Client: The target is a BON domain-containing protein from Pseudomonadota, or possibly one domain of it.

Target sequence: MRKIKVAATAAILTTSTLVMAASQGMSPHSSVLEQCASALTTMDIQARLWMANEIPAHRISVTTNGRVVTLAGEVSSKTAQDKAIRIATLARDVDRVIDNLQVTSL

Starting minibinder: SAFVDALRRILARAARGEITPEEAEEEFDDVMKDFRREYRREGRRPSREEYREVVRRIRRDFRRILRLLLA

Here is the predicted structure of the unmutated complex.
């Protein structure tokens, strides 16, 4: 029962479609789909930060709520801060990035 | 990213019943090994602390999705 419905949803699972529908309250499964979409966006940004040079990915917390991403924690320089914001801003299905990063000597 | 797309495909197959949750975890581990290998090929030196923490966060989110899709 649940597997059948989720399997059909999983076949068309895209972050942007799920987040948009859930944010507007148009889908009867918006809570589950929104949580999956948010988690996928978080994982994508976390992986992209880790692949980037000179970003201390383990010291940056990534939180996604709908199409809004919050970056919090510490970076080693203004350049790293700007790069982290750009990475999150350019990710799929992100409308806004909230910058709560602090520049510190790491 | 290609990494997240690989994880998405594992979750979709688990949701369709094509693999068990245990098989999904094994495939996740394989994807993480490939990701680490790509990271090293790019000439970067992975911190053990950074690798462990980032993998832990991604695994947590992966398991959360798996539970949501299969529960």

Consultant: All structures and binding changes here are computed predictions, unconfirmed by measurement.

Client: What do the binder mutations E42D, R44Q and L68F do?

Consultant: E42 grazes target M51, R44 hydrogen-bonds to that methionine's backbone, and L68 rests on target Q35 and C36. The variant is predicted to bind much more weakly. D42 and Q44 find no steady partner, while F68 lies against target V32 and C36. Shorter reach or added bulk could be responsible, so the starting design stays.

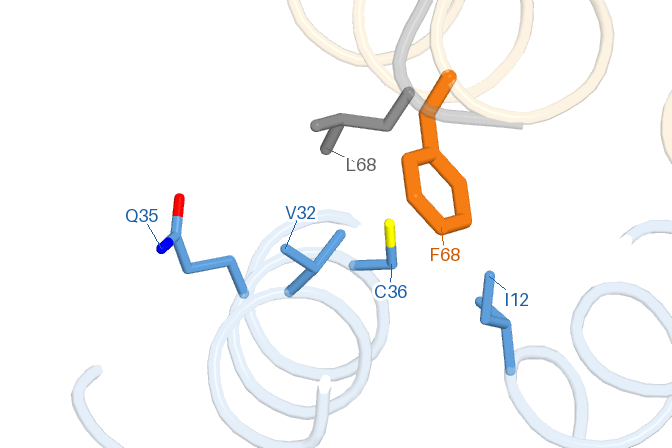
L68F beside target V32, Q35 and C36, with the old side chain gray, the new one orange and target residues blue. These views use one predicted model apiece and draw its polar contacts as dashes; some don't hold up in repeat predictions, and the text doesn't count them.

Client: What about F35M, E53N and F62R?

Consultant: Binder F35 sits against target A47, W50 and M51, E53 meets target H58, and F62 brushes target M43. Predicted affinity is far lower, and no reliable pose emerges. Losing an aromatic ring or putting charge near a nonpolar patch might explain it.

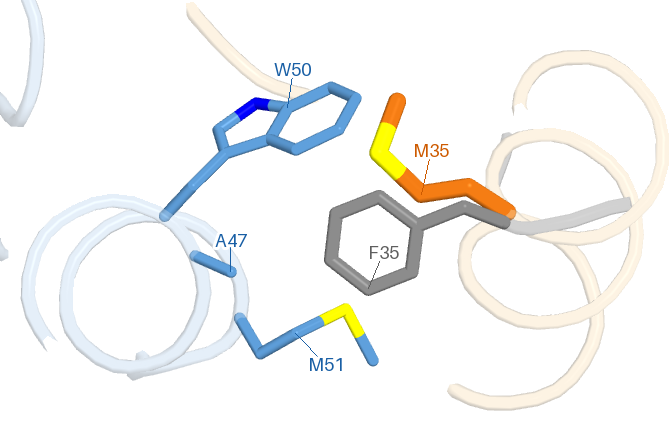
F35M overlaid on the earlier pose, with target A47, W50 and M51.

Client: And S1I, R44Y and I65R?

Consultant: S1 hydrogen-bonds to target D44, R44 to the target backbone, and I65 nestles among target C36, A39 and L40. Together these mutations are predicted to be very harmful, leaving the placement uncertain. Arginine plausibly fits poorly on that hydrophobic surface, though its effect is not isolated.

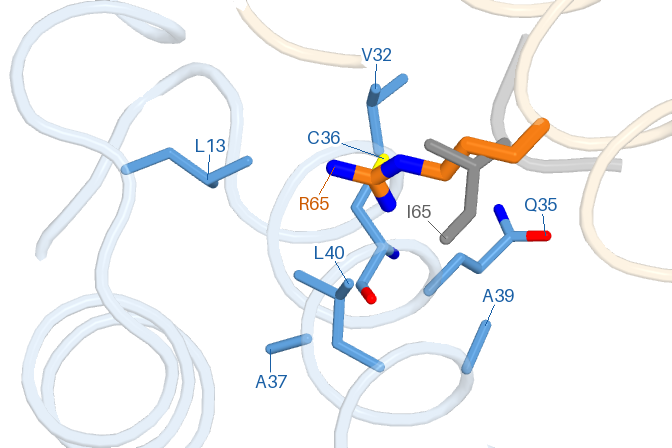
I65R overlaid on the earlier pose, near target C36, A39 and L40.

Client: How does I58Q fare?

Consultant: I58, in the binder's third helix, touches target M43 and Q46. The variant is predicted to bind more tightly and becomes the best design so far. Q58 still lies against target M43 and now hydrogen-bonds to its backbone. The likely benefit is an amide that satisfies a polar group isoleucine can only cover.

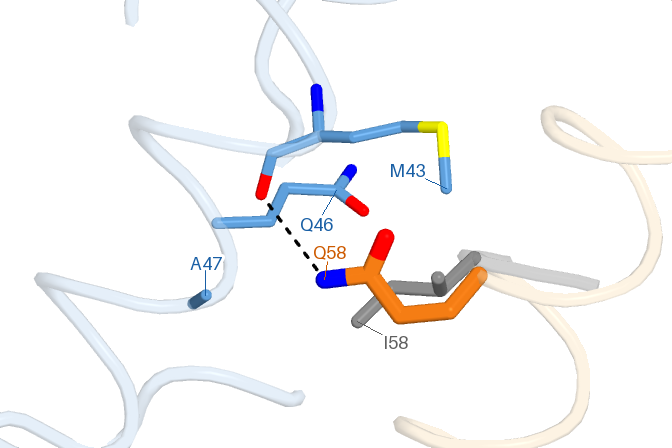
I58Q with target M43, Q46 and A47.

Client: What happens when V54F and R64Y are added?

Consultant: V54 contacts target W50, and R64 only skims target Q35 and A39. The pair is predicted to be helpful, and both join the best design so far. F54 spreads across target Q46, A47 and W50, while Y64 covers target A39 and hydrogen-bonds to Q35. The rings probably bury enough surface to outweigh some lost contacts around target H58, but their shares cannot be separated.

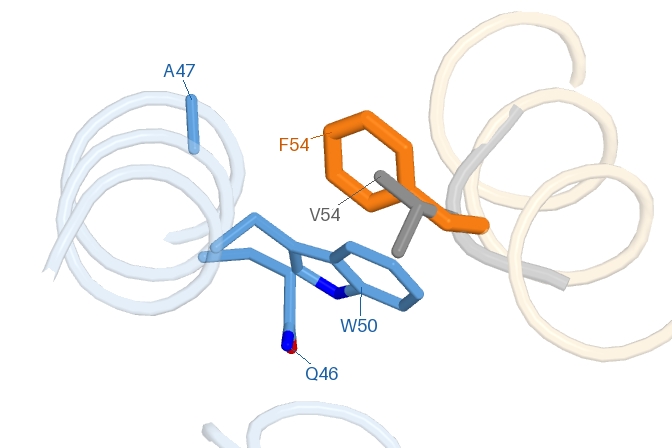
V54F with target Q46, A47 and W50.

Client: What of S1Q, V4I and Y51F?

Consultant: S1 bonds to target D44 and touches R48, V4 meets target L40 and D44, and Y51 leans on target W50. Predicted affinity is about the same, so none is kept. Q1 loses the hydrogen bond, I4 also reaches target M43, and binder D5 forms a salt bridge with target R92. Gains and losses may cancel. F51 still meets the tryptophan, suggesting the hydroxyl is dispensable.

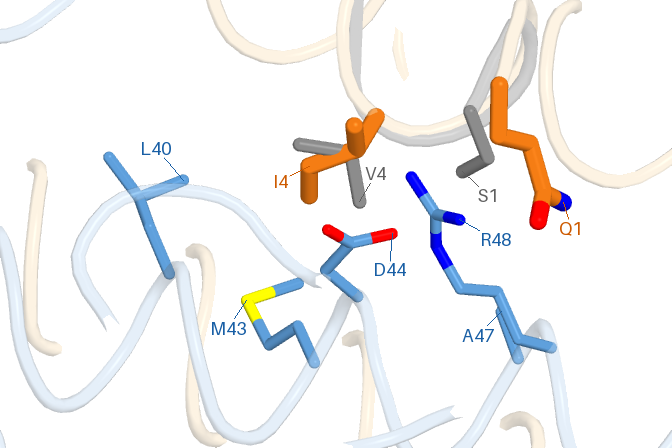
V4I and S1Q with target L40, M43, D44 and R48.

Client: And S1W, E50D and I65W?

Consultant: S1 contacts target D44 and R48, E50 hydrogen-bonds to target H58, and I65 covers target C36, A39 and L40. This variant is predicted to bind far more weakly, with no trustworthy pose. Tryptophan may be too bulky at position 65, although the other mutations could also cost hydrogen bonds.

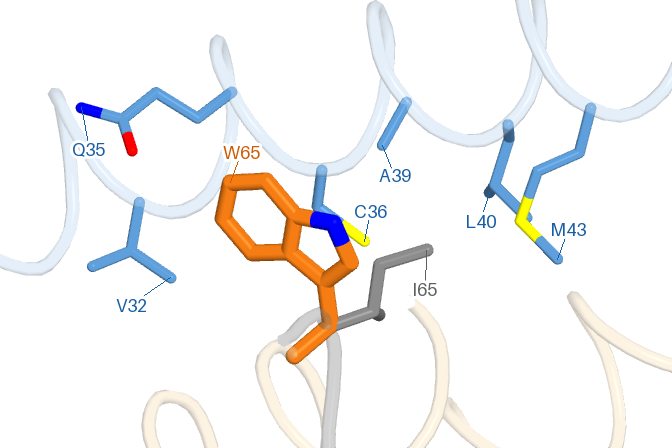
I65W near target C36, A39 and L40.

Client: What do F3M and Q58L do?

Consultant: F3 rests on target A47, and Q58 bonds to the backbone of target M43. They are predicted to be strongly harmful. Both replacements still touch the same residues, but leucine cannot make the hydrogen bond, and binder F35 loses target A47. This fits a preference for glutamine at 58, though F3M may contribute.

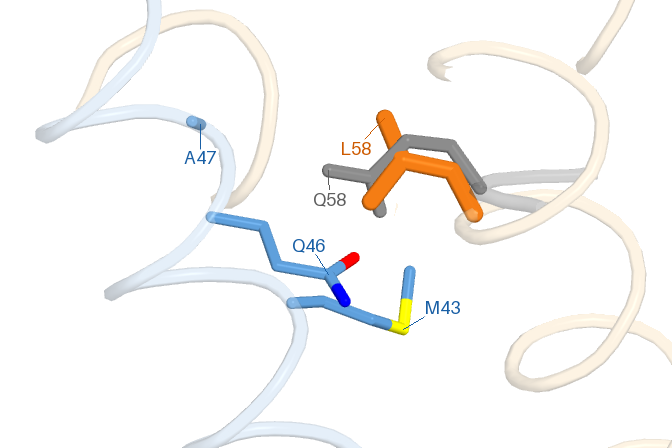
Q58L with target M43, Q46 and A47.

Client: How about V4F, R44L and L68N?

Consultant: V4 touches target L40 and D44, R44 bonds to target N53 and the M51 backbone, and L68 meets target Q35 and C36. Predicted affinity is much lower. F4 keeps the same partners, L44 makes only glancing contact, and N68 touches just target V32. Losing nonpolar cover over the cysteine is one possible cause, and the missing hydrogen bonds are another.

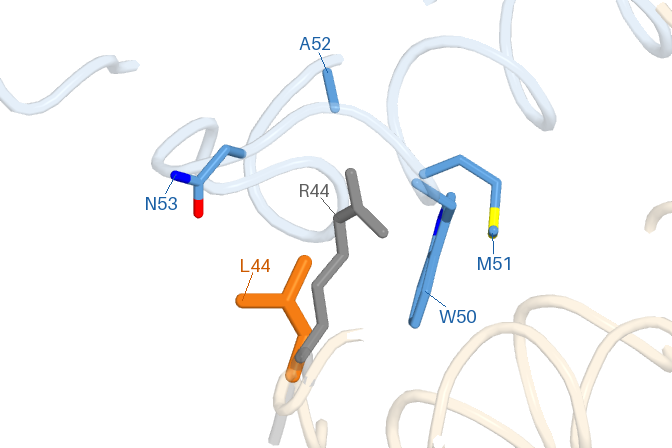
R44L with target W50, M51, A52 and N53.

Client: And E42W with F54L?

Consultant: E42 barely reaches target N53, while F54 spans target Q46, A47 and W50. The variant is predicted to bind more weakly. W42 gains target M51, but L54 retains only target W50, as valine did. The smaller side chain probably leaves that patch underfilled.

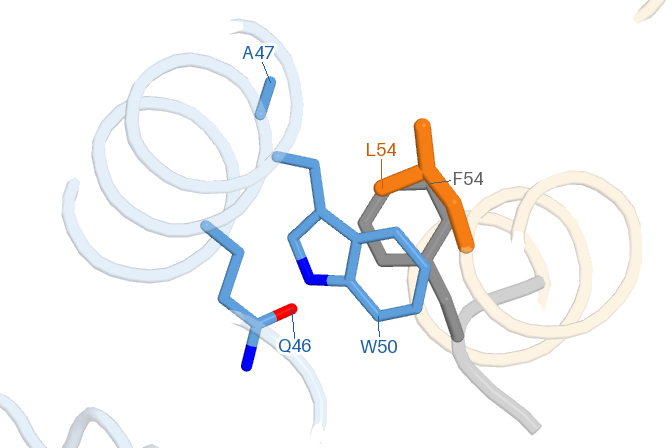
F54L with target Q46, A47 and W50.

Client: What about R44E and L70Q?

Consultant: R44 bonds to target M51 and N53, and L70 grazes target R2. The pair is predicted to be harmless but brings no gain, so it is left out. Neither new residue has a steady partner. The pose shifts, bringing binder L11 onto target L40 and binder P46 onto target H58, which may compensate. R44 therefore looks replaceable, and the earlier losses cannot simply be pinned on it.

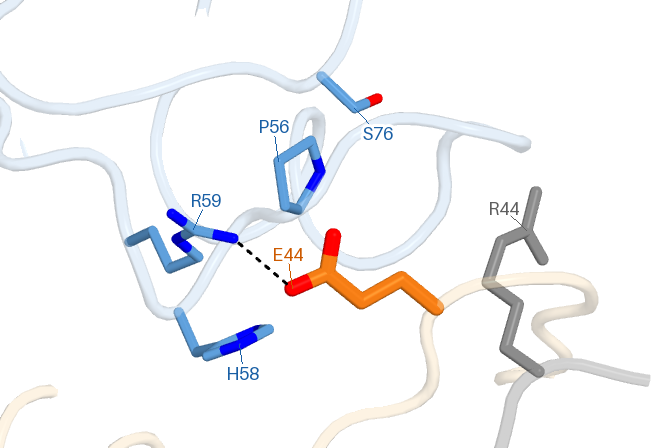
R44E with the old binder overlaid on the new pose, near target P56, H58 and R59.

Client: How do F3E, F28I and F35D fare?

Consultant: F3 touches target A47, F28 brushes target M43, and F35 covers target A47, W50 and M51. Predicted affinity is drastically lower, and the binder has no dependable placement. Carboxylates are costly to bury against nonpolar surface, and removing these rings might also loosen the binder's core.

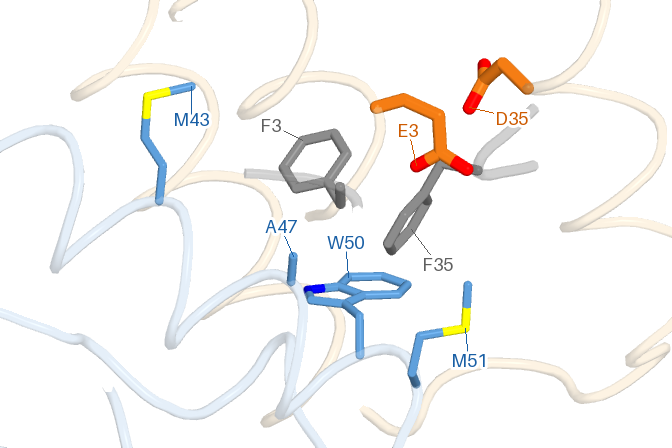
F35D and F3E overlaid on the earlier pose, with target A47, W50 and M51.

Client: And Q58E with L69F?

Consultant: Q58 bonds to the backbone of target M43, and L69 contacts target T9 and C36. These mutations are predicted to be harmful. E58 hydrogen-bonds to target Q46 instead, and F69 keeps only target C36. Charged glutamate cannot donate a hydrogen to a backbone carbonyl as glutamine can, which may account for part of the loss.

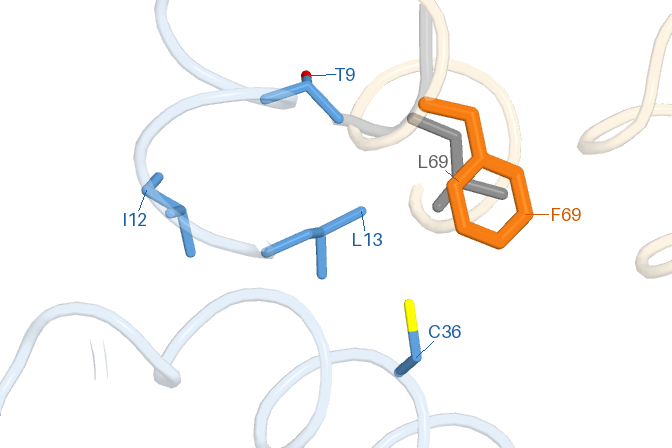
L69F with target T9, I12, L13 and C36.

Client: What comes of F3N, Q58T and F62M?

Consultant: F3 sits on target A47, while Q58 bonds to target M43 and F62 skims it. The variant is predicted to bind much more weakly. The pose moves, N3 has no lasting contact, and T58 and M62 hardly reach the target. Threonine is polar but probably too short to stand in for glutamine, and losing the F3 ring may add to the cost.

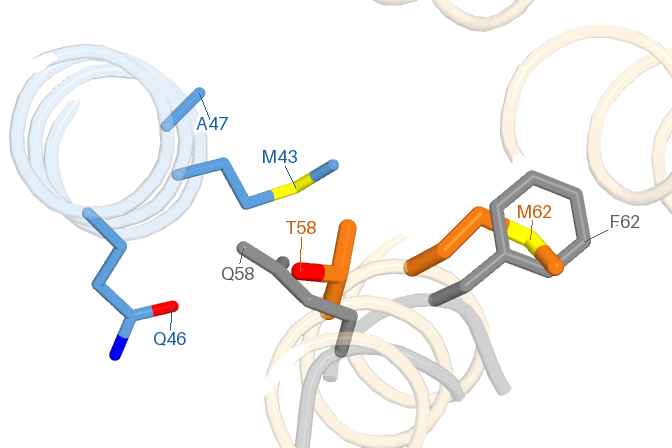
Q58T and F62M with target M43, Q46 and A47.

Client: What about L11F, A15R and D61Y?

Consultant: L11 grazes target L13 and L40, A15 touches target T9, and D61 lies against target M43. Predicted affinity is higher, and all three enter the best design so far. Y61 extends over target A39, T42 and M43, and binder L7 gains target L40 and M43. F11 and R15 barely meet the target. Replacing a charge with a broad ring on this largely nonpolar surface is the likeliest explanation, though no variant isolates it.

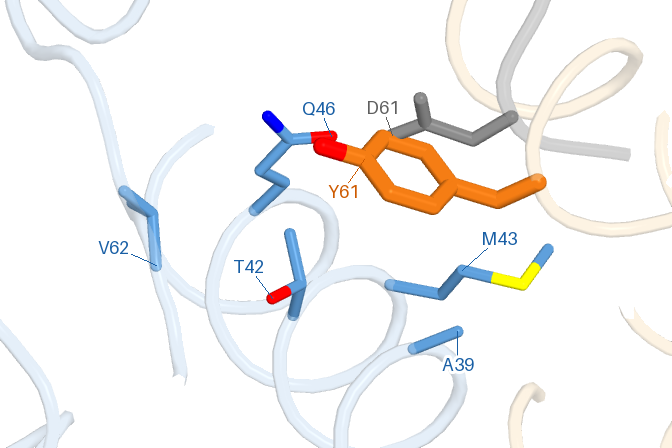
D61Y with target A39, T42 and M43.

Client: And F54W, L68I and L69M?

Consultant: F54 covers target Q46, A47 and W50, L68 meets target V32 and C36, and L69 also touches that cysteine. The combination is predicted to be very harmful. W54 and I68 keep the same partners, but M69 loses steady contact, Q58 loses its backbone bond, and binder V4 and L7 leave target L40. The larger ring may nudge its neighbors out of place.

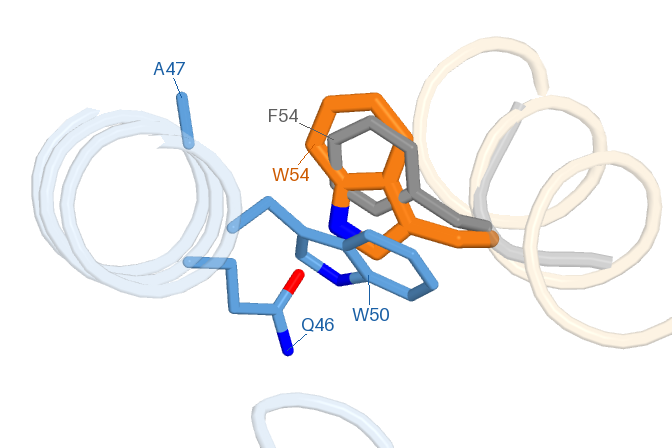
F54W with the old binder overlaid on the new pose, beside target Q46, A47 and W50.

Client: What does R52Q do?

Consultant: Binder R52 has no steady target contact. Predicted affinity is essentially unchanged, and the mutation is not kept. Q52 also stays clear of the target. Binder R44 loses its bonds to the backbone of target W50 and A52, which suggests that those add little.

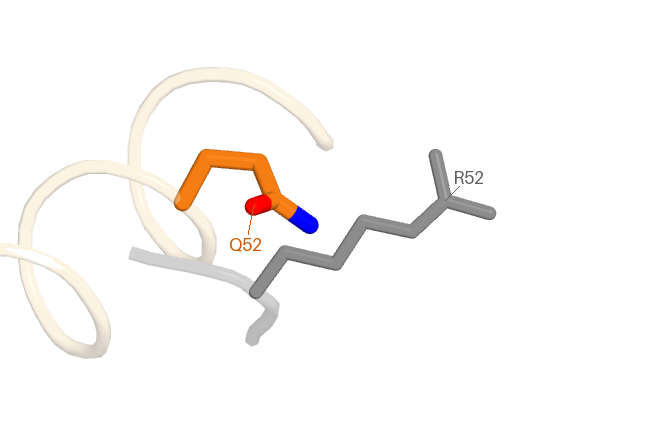
R52Q, with no target residue close enough to draw.

Client: Which design is best overall?

Consultant: The one carrying L11F, A15R, V54F, I58Q, D61Y and R64Y. It is predicted to bind far more tightly than the starting design, with a confidently modelled interface.

Its sequence is: SAFVDALRRIFARARRGEITPEEAEEEFDDVMKDFRREYRREGRRPSREEYREFVRRQRRYFRYILRLLLA

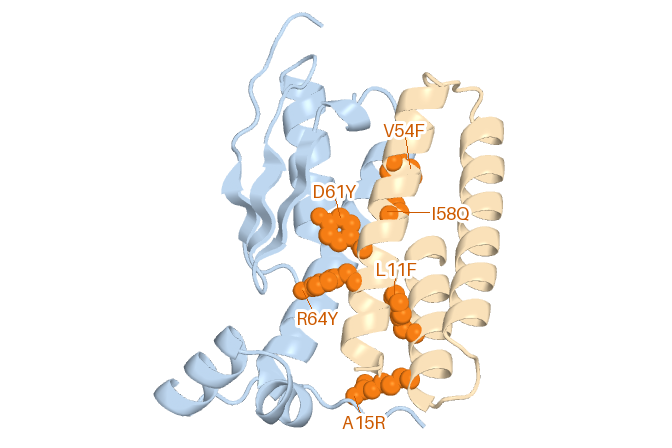
The final complex, with the target pale blue, the binder pale orange and side chains that differ from the start as orange spheres.

Client: So what does this target want from a binder?

Consultant: The predictions favor broad nonpolar cover of the target's helical face from V32 to M51, led by the binder's third helix. Glutamine at binder position 58 has the clearest support, since it reaches the backbone of target M43. Around it, they favor phenylalanine at 54 against target W50, and tyrosines at 61 and 64 over target A39. Aliphatic I65, L68 and L69 cover target C36, while binder F3 and F35 sit on target A47. Binder positions 44 and 52 appear more forgiving.

The predictions argue against losing the amide at 58, shrinking or enlarging the ring at 54, replacing F3 or F35, and putting charge or bulk at 65. Those warnings mostly rest on combined mutations, so each is tentative.